Antibody recognition of a Barwin domain surface

The surface that the antibody covers on its target, a Barwin domain-containing protein from Sordariomycetes, is built from loops and short stretches of strand and helix. It combines aromatic and aliphatic side chains with exposed backbone, several acidic residues and an arginine.

Target sequence, possibly one domain of the full protein: MFSKTIVLAAVAAFTTSVVAKTGDMTFFTPGLGACGGTDNEGSAVVALNPVDYAGGANCGRWITIQGNGHQTAARVVDLCPGCSDGDIDVSPAIFDDIAPLDVGRTQVNWFFQ

Starting antibody Fv: VH: EVQLVESGGGLIQPGGSLRLSCAASGLTVSSNNMHWVRQAPGKGLEWVSVLGFFGITNYADSVKGRFTISRNNSKNTLYLQMNSLRAEDTAIYYCARDHHKNLDSWGQGTLVTVSS VL: DIQMTQSPSSVSASVGDRVTITCRASQGIRSYLAWYQQKPGKAPQLLIYAAYLLQSGVPPRFSGSGSGTDFTLTITSLQPEDFASYYCQQQYEPFSFTFGGGTKVEIK

Backbone model:
Amino acid sequence: MFSKTIVLAAVAAFTTSVVAKTGDMTFFTPGLGACGGTDNEGSAVVALNPVDYAGGANCGRWITIQGNGHQTAARVVDLCPGCSDGDIDVSPAIFDDIAPLDVGRTQVNWFFQ
Amino acid sequence: EVQLVESGGGLIQPGGSLRLSCAASGLTVSSNNMHWVRQAPGKGLEWVSVLGFFGITNYADSVKGRFTISRNNSKNTLYLQMNSLRAEDTAIYYCARDHHKNLDSWGQGTLVTVSS
Amino acid sequence: DIQMTQSPSSVSASVGDRVTITCRASQGIRSYLAWYQQKPGKAPQLLIYAAYLLQSGVPPRFSGSGSGTDFTLTITSLQPEDFASYYCQQQYEPFSFTFGGGTKVEIK
Repeated sequence: MFSKTIVLAAVAAFTTSVVAKTGDMTFFTPGLGACGGTDNEGSAVVALNPVDYAGGANCGRWITIQGNGHQTAARVVDLCPGCSDGDIDVSPAIFDDIAPLDVGRTQVNWFFQ
Repeated sequence: EVQLVESGGGLIQPGGSLRLSCAASGLTVSSNNMHWVRQAPGKGLEWVSVLGFFGITNYADSVKGRFTISRNNSKNTLYLQMNSLRAEDTAIYYCARDHHKNLDSWGQGTLVTVSS
Repeated sequence: DIQMTQSPSSVSASVGDRVTITCRASQGIRSYLAWYQQKPGKAPQLLIYAAYLLQSGVPPRFSGSGSGTDFTLTITSLQPEDFASYYCQQQYEPFSFTFGGGTKVEIK
């Protein structure tokens, strides 16, 4: 009777929990942002509501945005002081990836990469 | 420091036309959503119009078809063209900058009086 | 069009009083509500945004609360400089803002 010794290699599973958020997406004119950089309407950038901005702790992080059957990504560069919890304010370029600009506000799912 | 300075108000007869100006410093008009808000004597604030930095415009129902918002980028100036003026258009007219939806910068206003 | 109903239209109060002003939206606006203060002969100034967040320089005796359709502005100890008119404003509707009718806070 042969005993098979199975050596389980330790697989460092990256069990990163992705916390998906649902909220409204609007757009703004990027400029000098709360994270300290400067961007414009064509930049792939987002301003976060105050809760998710977290006092700047999330500056420079990327988010994935999903809505209306489309997906895109944006870098956190600014605070949206007027945004409700879960909501994001993006450059026009990023908004247009998800919906026509004249829609003005559309629901998305998003998460930190 | 942001400054918004309105001008062009005055006394006009009903049916007349007037163009208001809002000269900006410390911000770029073409890079911001800009608004006109008015206040009739002794009354509350009434939103009038927006010009989005990307070019979309909208108006309150009370002024649609009579008022036109515009800008001159080289002069960094917002305008409100007011045609077919009525007595009920009598008000102080403010321009304001919208930053992440907040009207956080206001001019001191210019008075428009529409009276026969 | 989102209508904003503000009450009361005026209130008489003394220095040190607590003043409460309410604002109701005709439909849900989440926390997209601002409060403005206007002193006589002056332009309005942003006081509170996102229903409860104080603008820079606003003293802590001012507070805002509410979400959805019902919102409240409170002044916990009225000071002489607080005698002014106060306006709520919805910021939810794209490219179209609306103001409440205003509340005049007067000295008793």

All structures and outcomes here are computed, and none has experimental support. The prefixes H: and L: mark the antibody's heavy and light chains, each numbered sequentially, and unprefixed residues belong to the target. Each design is made from, and compared with, the best one so far, called the baseline.

At the outset, CDR-H3 occupies the acidic centre of the site, where H:H100 hydrogen-bonds to D78, D89 and the L79 backbone and H:K101 forms a salt bridge with D89. CDR-H2 lies near F27 and P92, while CDR-L1 meets the loop from G82 to D87.

Per the model, H:I56->L + L:Y49->H probably enhances recognition of the target. In CDR-H2, leucine rests against D102 as isoleucine did. The framework histidine keeps the tyrosine's contact with P81 and adds a hydrogen bond to its backbone, although L:Y32 loses one to the S84 backbone. The new bond may help, but neither edit is tested alone. Both enter the baseline.

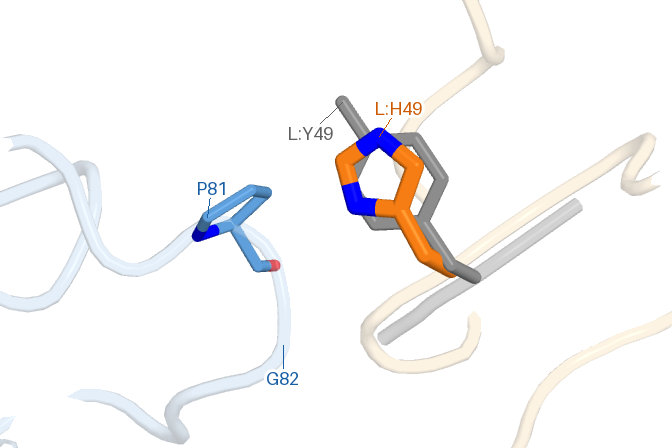
L:Y49->H beside P81 and G82, with the old side chain in gray, the new one in orange and target residues in blue. Here and below, any dashes link polar atoms that lie close in one sampled model; the text follows the consensus of the predictions, so the two can differ.

The L:P94->I variant looks, in the prediction, like a worse binder than the baseline. This CDR-L3 proline sits against G104, and isoleucine reaches T26 as well. The added contact does not explain the decline, which may reflect the loss of proline's restraint on the loop. Proline stays.

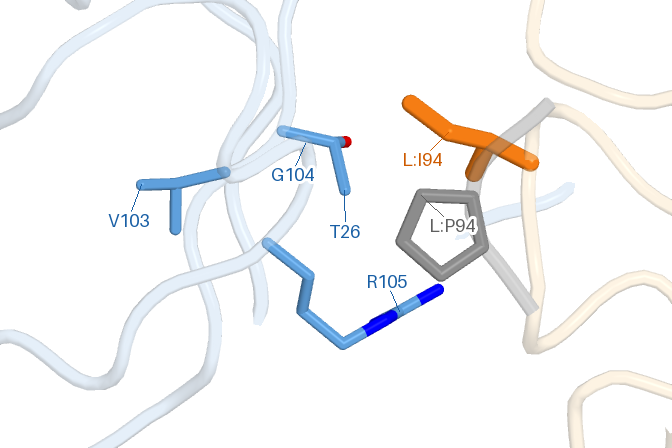
L:P94->I near T26, V103, G104 and R105.

With H:F54->M, the binder is expected to bind about as tightly. The CDR-H2 phenylalanine touches F27 and L101, whereas methionine touches only L101, and L:F95 also loses contact with F27. An aromatic ring seems dispensable here, but the edit brings no gain and is not kept.

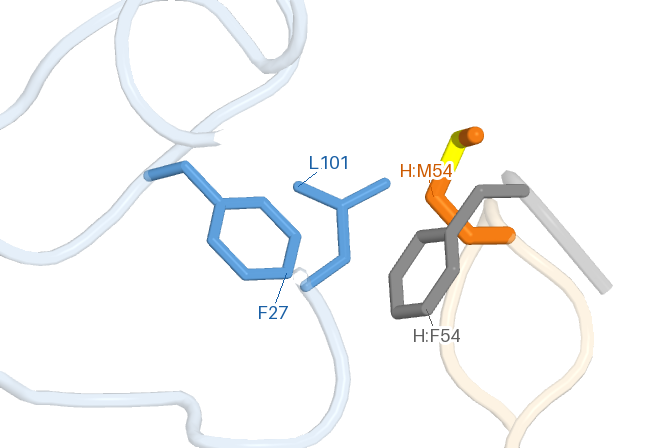
H:F54->M beside F27 and L101.

The model indicates that H:F53->R + L:Y32->N probably impairs recognition severely. In the baseline, H:F53 in CDR-H2 lies against F27, F28, T29, E41 and P92, while L:Y32 in CDR-L1 covers G82 to S84 and hydrogen-bonds to D87 and R105. The variant cannot be placed on the target with confidence, so its contacts are unknown. Both edits remove a well-engaged ring, and neither can be singled out. The pair is dropped.

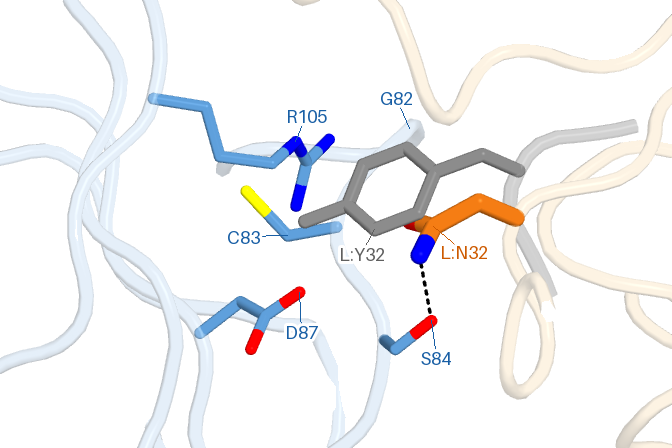
L:Y32->N, shown with G82, C83, S84, D87 and R105.

The L:Y92->W variant is predicted to be a worse binder than the baseline. Both aromatic residues at this CDR-L3 position lie against R105 and hydrogen-bond to it through their backbone. The unchanged contacts leave the decline unexplained, though the larger indole may fit less well. Tyrosine is retained.

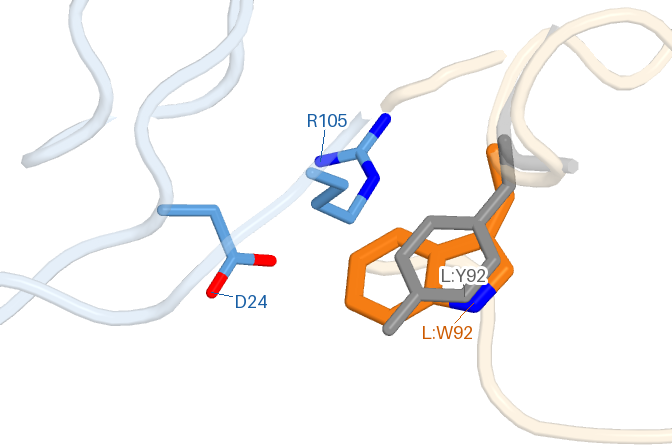
L:Y92->W near D24 and R105.

With H:F54->P, the binder is expected to bind much more tightly. Proline gives up the contacts with F27 and L101 and only grazes E41, but its neighbours rearrange. H:N33 and the H:F53 backbone now hydrogen-bond to T29, replacing the H:S31 backbone. H:F53 trades F28 for L101, and H:L56 leaves D102. Since proline itself touches so little, it probably acts by shaping CDR-H2. This design becomes the baseline.

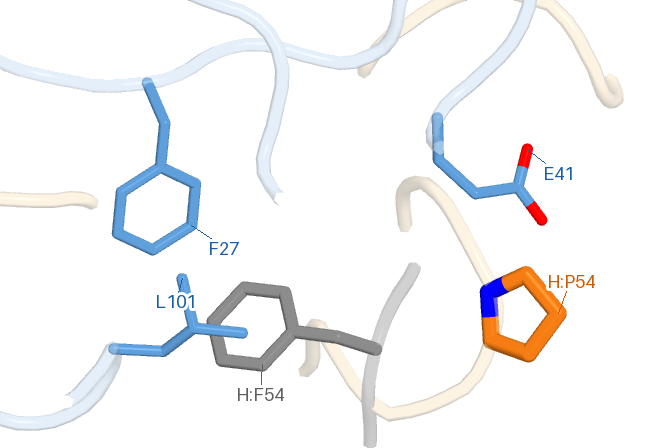
H:F54->P with F27, E41 and L101.

According to the model, L:Y32->R probably impairs recognition to a large degree. Arginine forms a salt bridge with D87 and a hydrogen bond to the G82 backbone, but it loses the tyrosine's packing against G82, S84 and R105 and brings a positive charge close to R105. H:K101 also loses T26. Repulsion and the missing ring plausibly outweigh the salt bridge, and the edit is discarded.

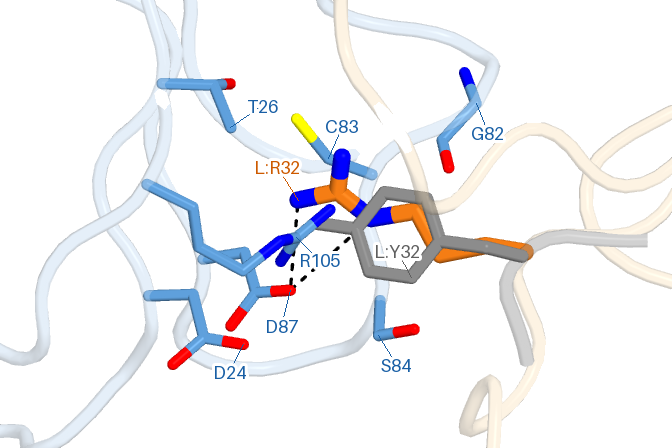
L:Y32->R among G82, C83, S84, D87 and R105.

As modelled, the H:F53->S + L:Y92->R variant looks like neither a better nor a worse binder than the baseline. Serine keeps the backbone bond to T29 and gains a hydrogen bond to E41, while H:P54 takes over the ring's contacts with P92 and L101. Arginine preserves the tyrosine's contacts with R105 but sets like charges side by side. Elsewhere, hydrogen bonds from H:K101 to T26 and from L:S31 to S84 disappear, and H:K101 gains one to the F27 backbone. The edits could be neutral or could cancel, and the baseline stands.

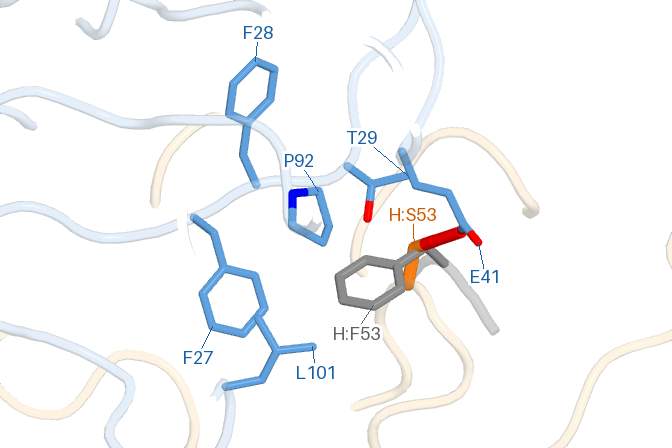
H:F53->S with F27, T29, E41, P92 and L101.

With H:F53->S alone, the binder is expected to bind more tightly. Serine again hydrogen-bonds to T29 and E41, H:P54 settles against P92 and L101, and H:L56 reaches F27. A small hydroxyl side chain apparently suits the acidic E41 while leaving the hydrophobic surface to its neighbours. The comparison also implies that L:Y92->R offset this benefit in the preceding design. Serine joins the baseline.

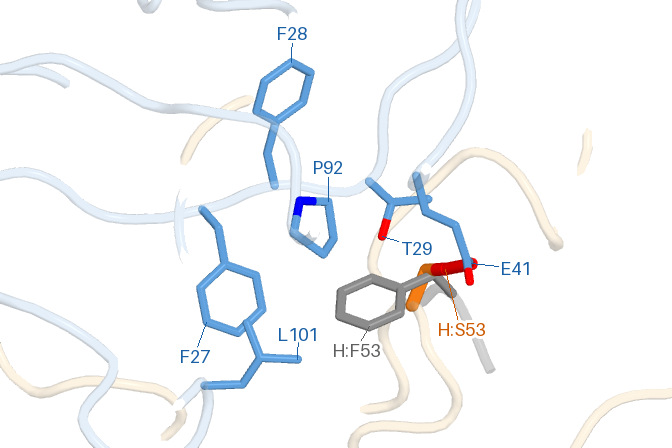
H:F53->S near F27, F28, T29, E41, P92 and L101.

Per the model, H:S53->H probably impairs recognition of the target. Histidine touches E41 and P92 but forms neither of serine's hydrogen bonds, and H:P54 loses P92. Although polar, the imidazole seems too bulky to reproduce the arrangement, so serine remains.

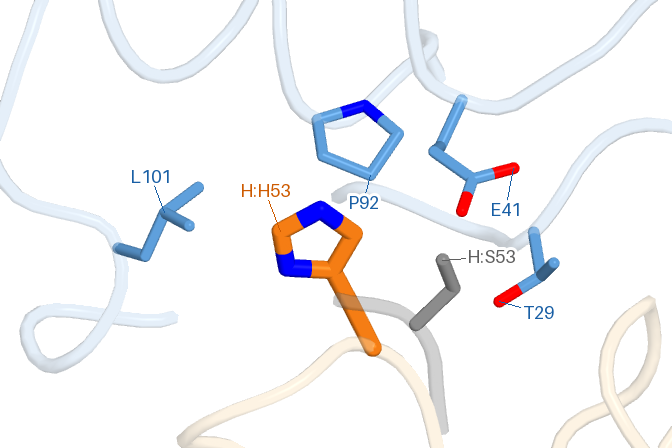
H:S53->H beside T29, E41, P92 and L101.

The H:P54->F variant looks like a worse binder than the baseline in the prediction. The restored phenylalanine keeps proline's contacts with P92 and L101 and adds packing and a backbone hydrogen bond to E41. However, H:S53 shifts toward F27 and P92, exchanging its bond to E41 for a side-chain bond to T29. This supports the inference that proline matters for positioning the loop, and proline is kept.

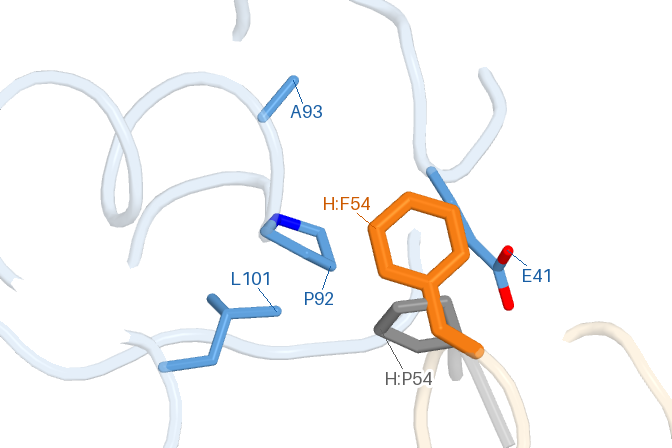
H:P54->F near E41, P92, A93 and L101.

With L:Y32->H + L:Y52->Q, the binder is expected to bind less tightly. Histidine hydrogen-bonds to D87 and R105 but abandons the stretch from G82 to S84, and L:R30 and L:S31 lose their bonds to D85 and S84. In CDR-L2, L:Y52 only brushed D85, and glutamine makes no lasting contact. The larger disturbance is thus around L:32, though the pair cannot settle the cause. Neither edit is adopted.

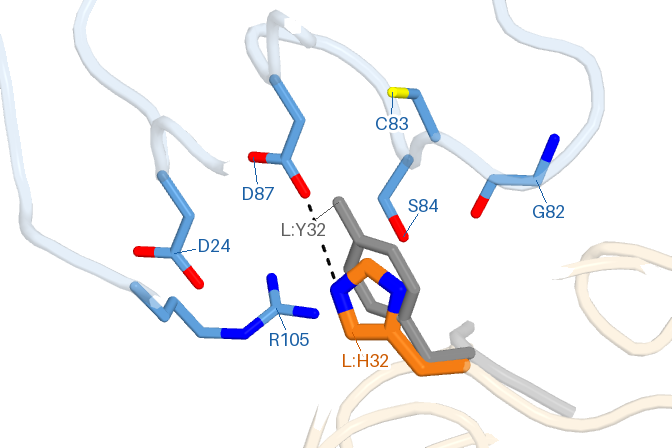
L:Y32->H among G82, C83, S84, D87 and R105.

By the model's account, L:Y32->H alone probably impairs recognition as well. The same CDR-L1 contacts disappear, L:F95 leaves G104, and a new bond from the L:Q91 backbone to R105 evidently does not compensate. Histidine is therefore sufficient for a decline, perhaps because its smaller ring cannot span the target loop. The baseline is unchanged.

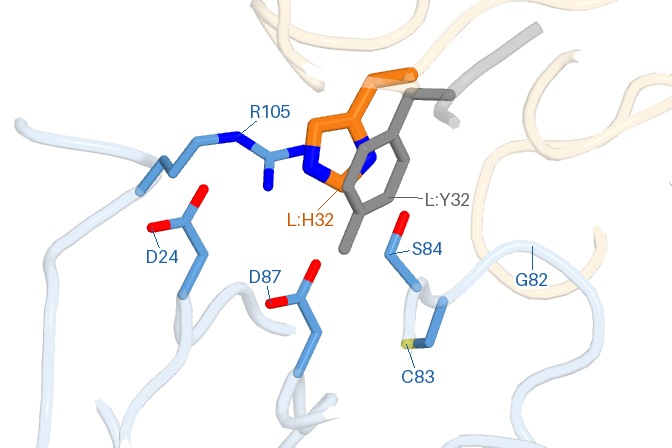
L:Y32->H with D24, G82, C83, S84, D87 and R105.

The H:S53->G variant is predicted to be a far worse binder than the baseline. Glycine scarcely reaches T29 and E41, serine's hydrogen bonds vanish, and H:P54 loses L101. Smallness alone is evidently insufficient: glycine lacks the hydroxyl and may also loosen the loop. The edit is not kept.

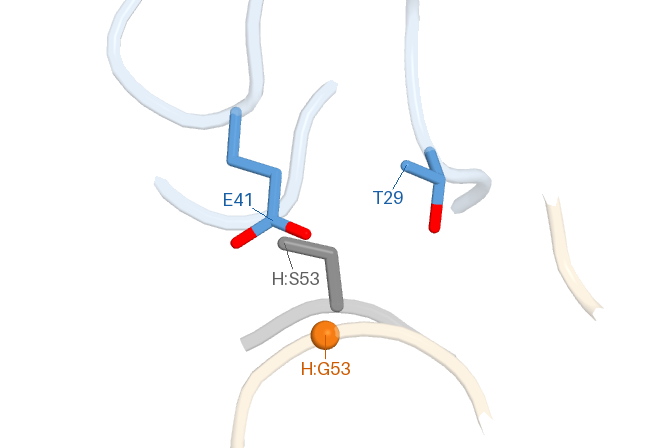
H:S53->G beside T29 and E41.

With L:Y32->F, the binder is expected to bind less tightly. Removing just the hydroxyl eliminates the hydrogen bonds to D87 and the S84 backbone, leaving the ring against R105 alone. L:R30 and L:S31 lose their bonds to D85 and S84, L:R30 comes close to the like-charged R105, and L:L53 leaves P50. The hydroxyl appears to seat both the ring and its loop, and tyrosine stays.

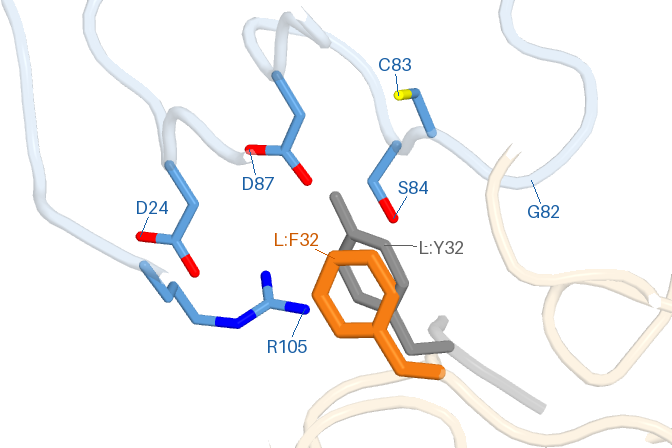
L:Y32->F among G82, C83, S84, D87 and R105.

The best design overall carries H:F53->S + H:F54->P + H:I56->L + L:Y49->H. Its interface is modelled with confidence, and it is predicted to bind far better than the starting antibody. In this model L:H49 still touches P81, although without its earlier hydrogen bond.

Final sequence: VH: EVQLVESGGGLIQPGGSLRLSCAASGLTVSSNNMHWVRQAPGKGLEWVSVLGSPGLTNYADSVKGRFTISRNNSKNTLYLQMNSLRAEDTAIYYCARDHHKNLDSWGQGTLVTVSS VL: DIQMTQSPSSVSASVGDRVTITCRASQGIRSYLAWYQQKPGKAPQLLIHAAYLLQSGVPPRFSGSGSGTDFTLTITSLQPEDFASYYCQQQYEPFSFTFGGGTKVEIK

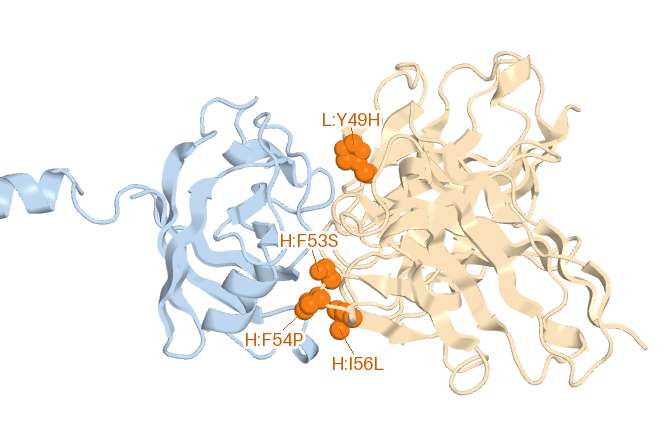
The final complex, with the target in pale blue, the binder in pale orange and side chains that differ from the start as orange spheres.

The predictions favor a binder that meets the acidic centre with hydrogen-bond donors and positive charge, as H:H100 and H:K101 do at D78 and D89 and L:R30 does at D24 and D87, although these positions were never varied. Along the loop from G82 to D87, they favor tyrosine at L:32, whose ring and hydroxyl both appear necessary. Tyrosine at L:92 and proline at L:94 suit the surface at R105 and G104. In CDR-H2, the preferred arrangement is a small hydroxyl side chain at H:53 for T29 and E41, followed by proline at H:54 against P92 and L101, with leucine at H:56 reaching F27. The predictions disfavor added positive charge beside R105, tryptophan at L:92, and either a ring or glycine at H:53. Extra contacts alone are a poor guide, since replacing either proline adds contacts yet lowers predicted binding.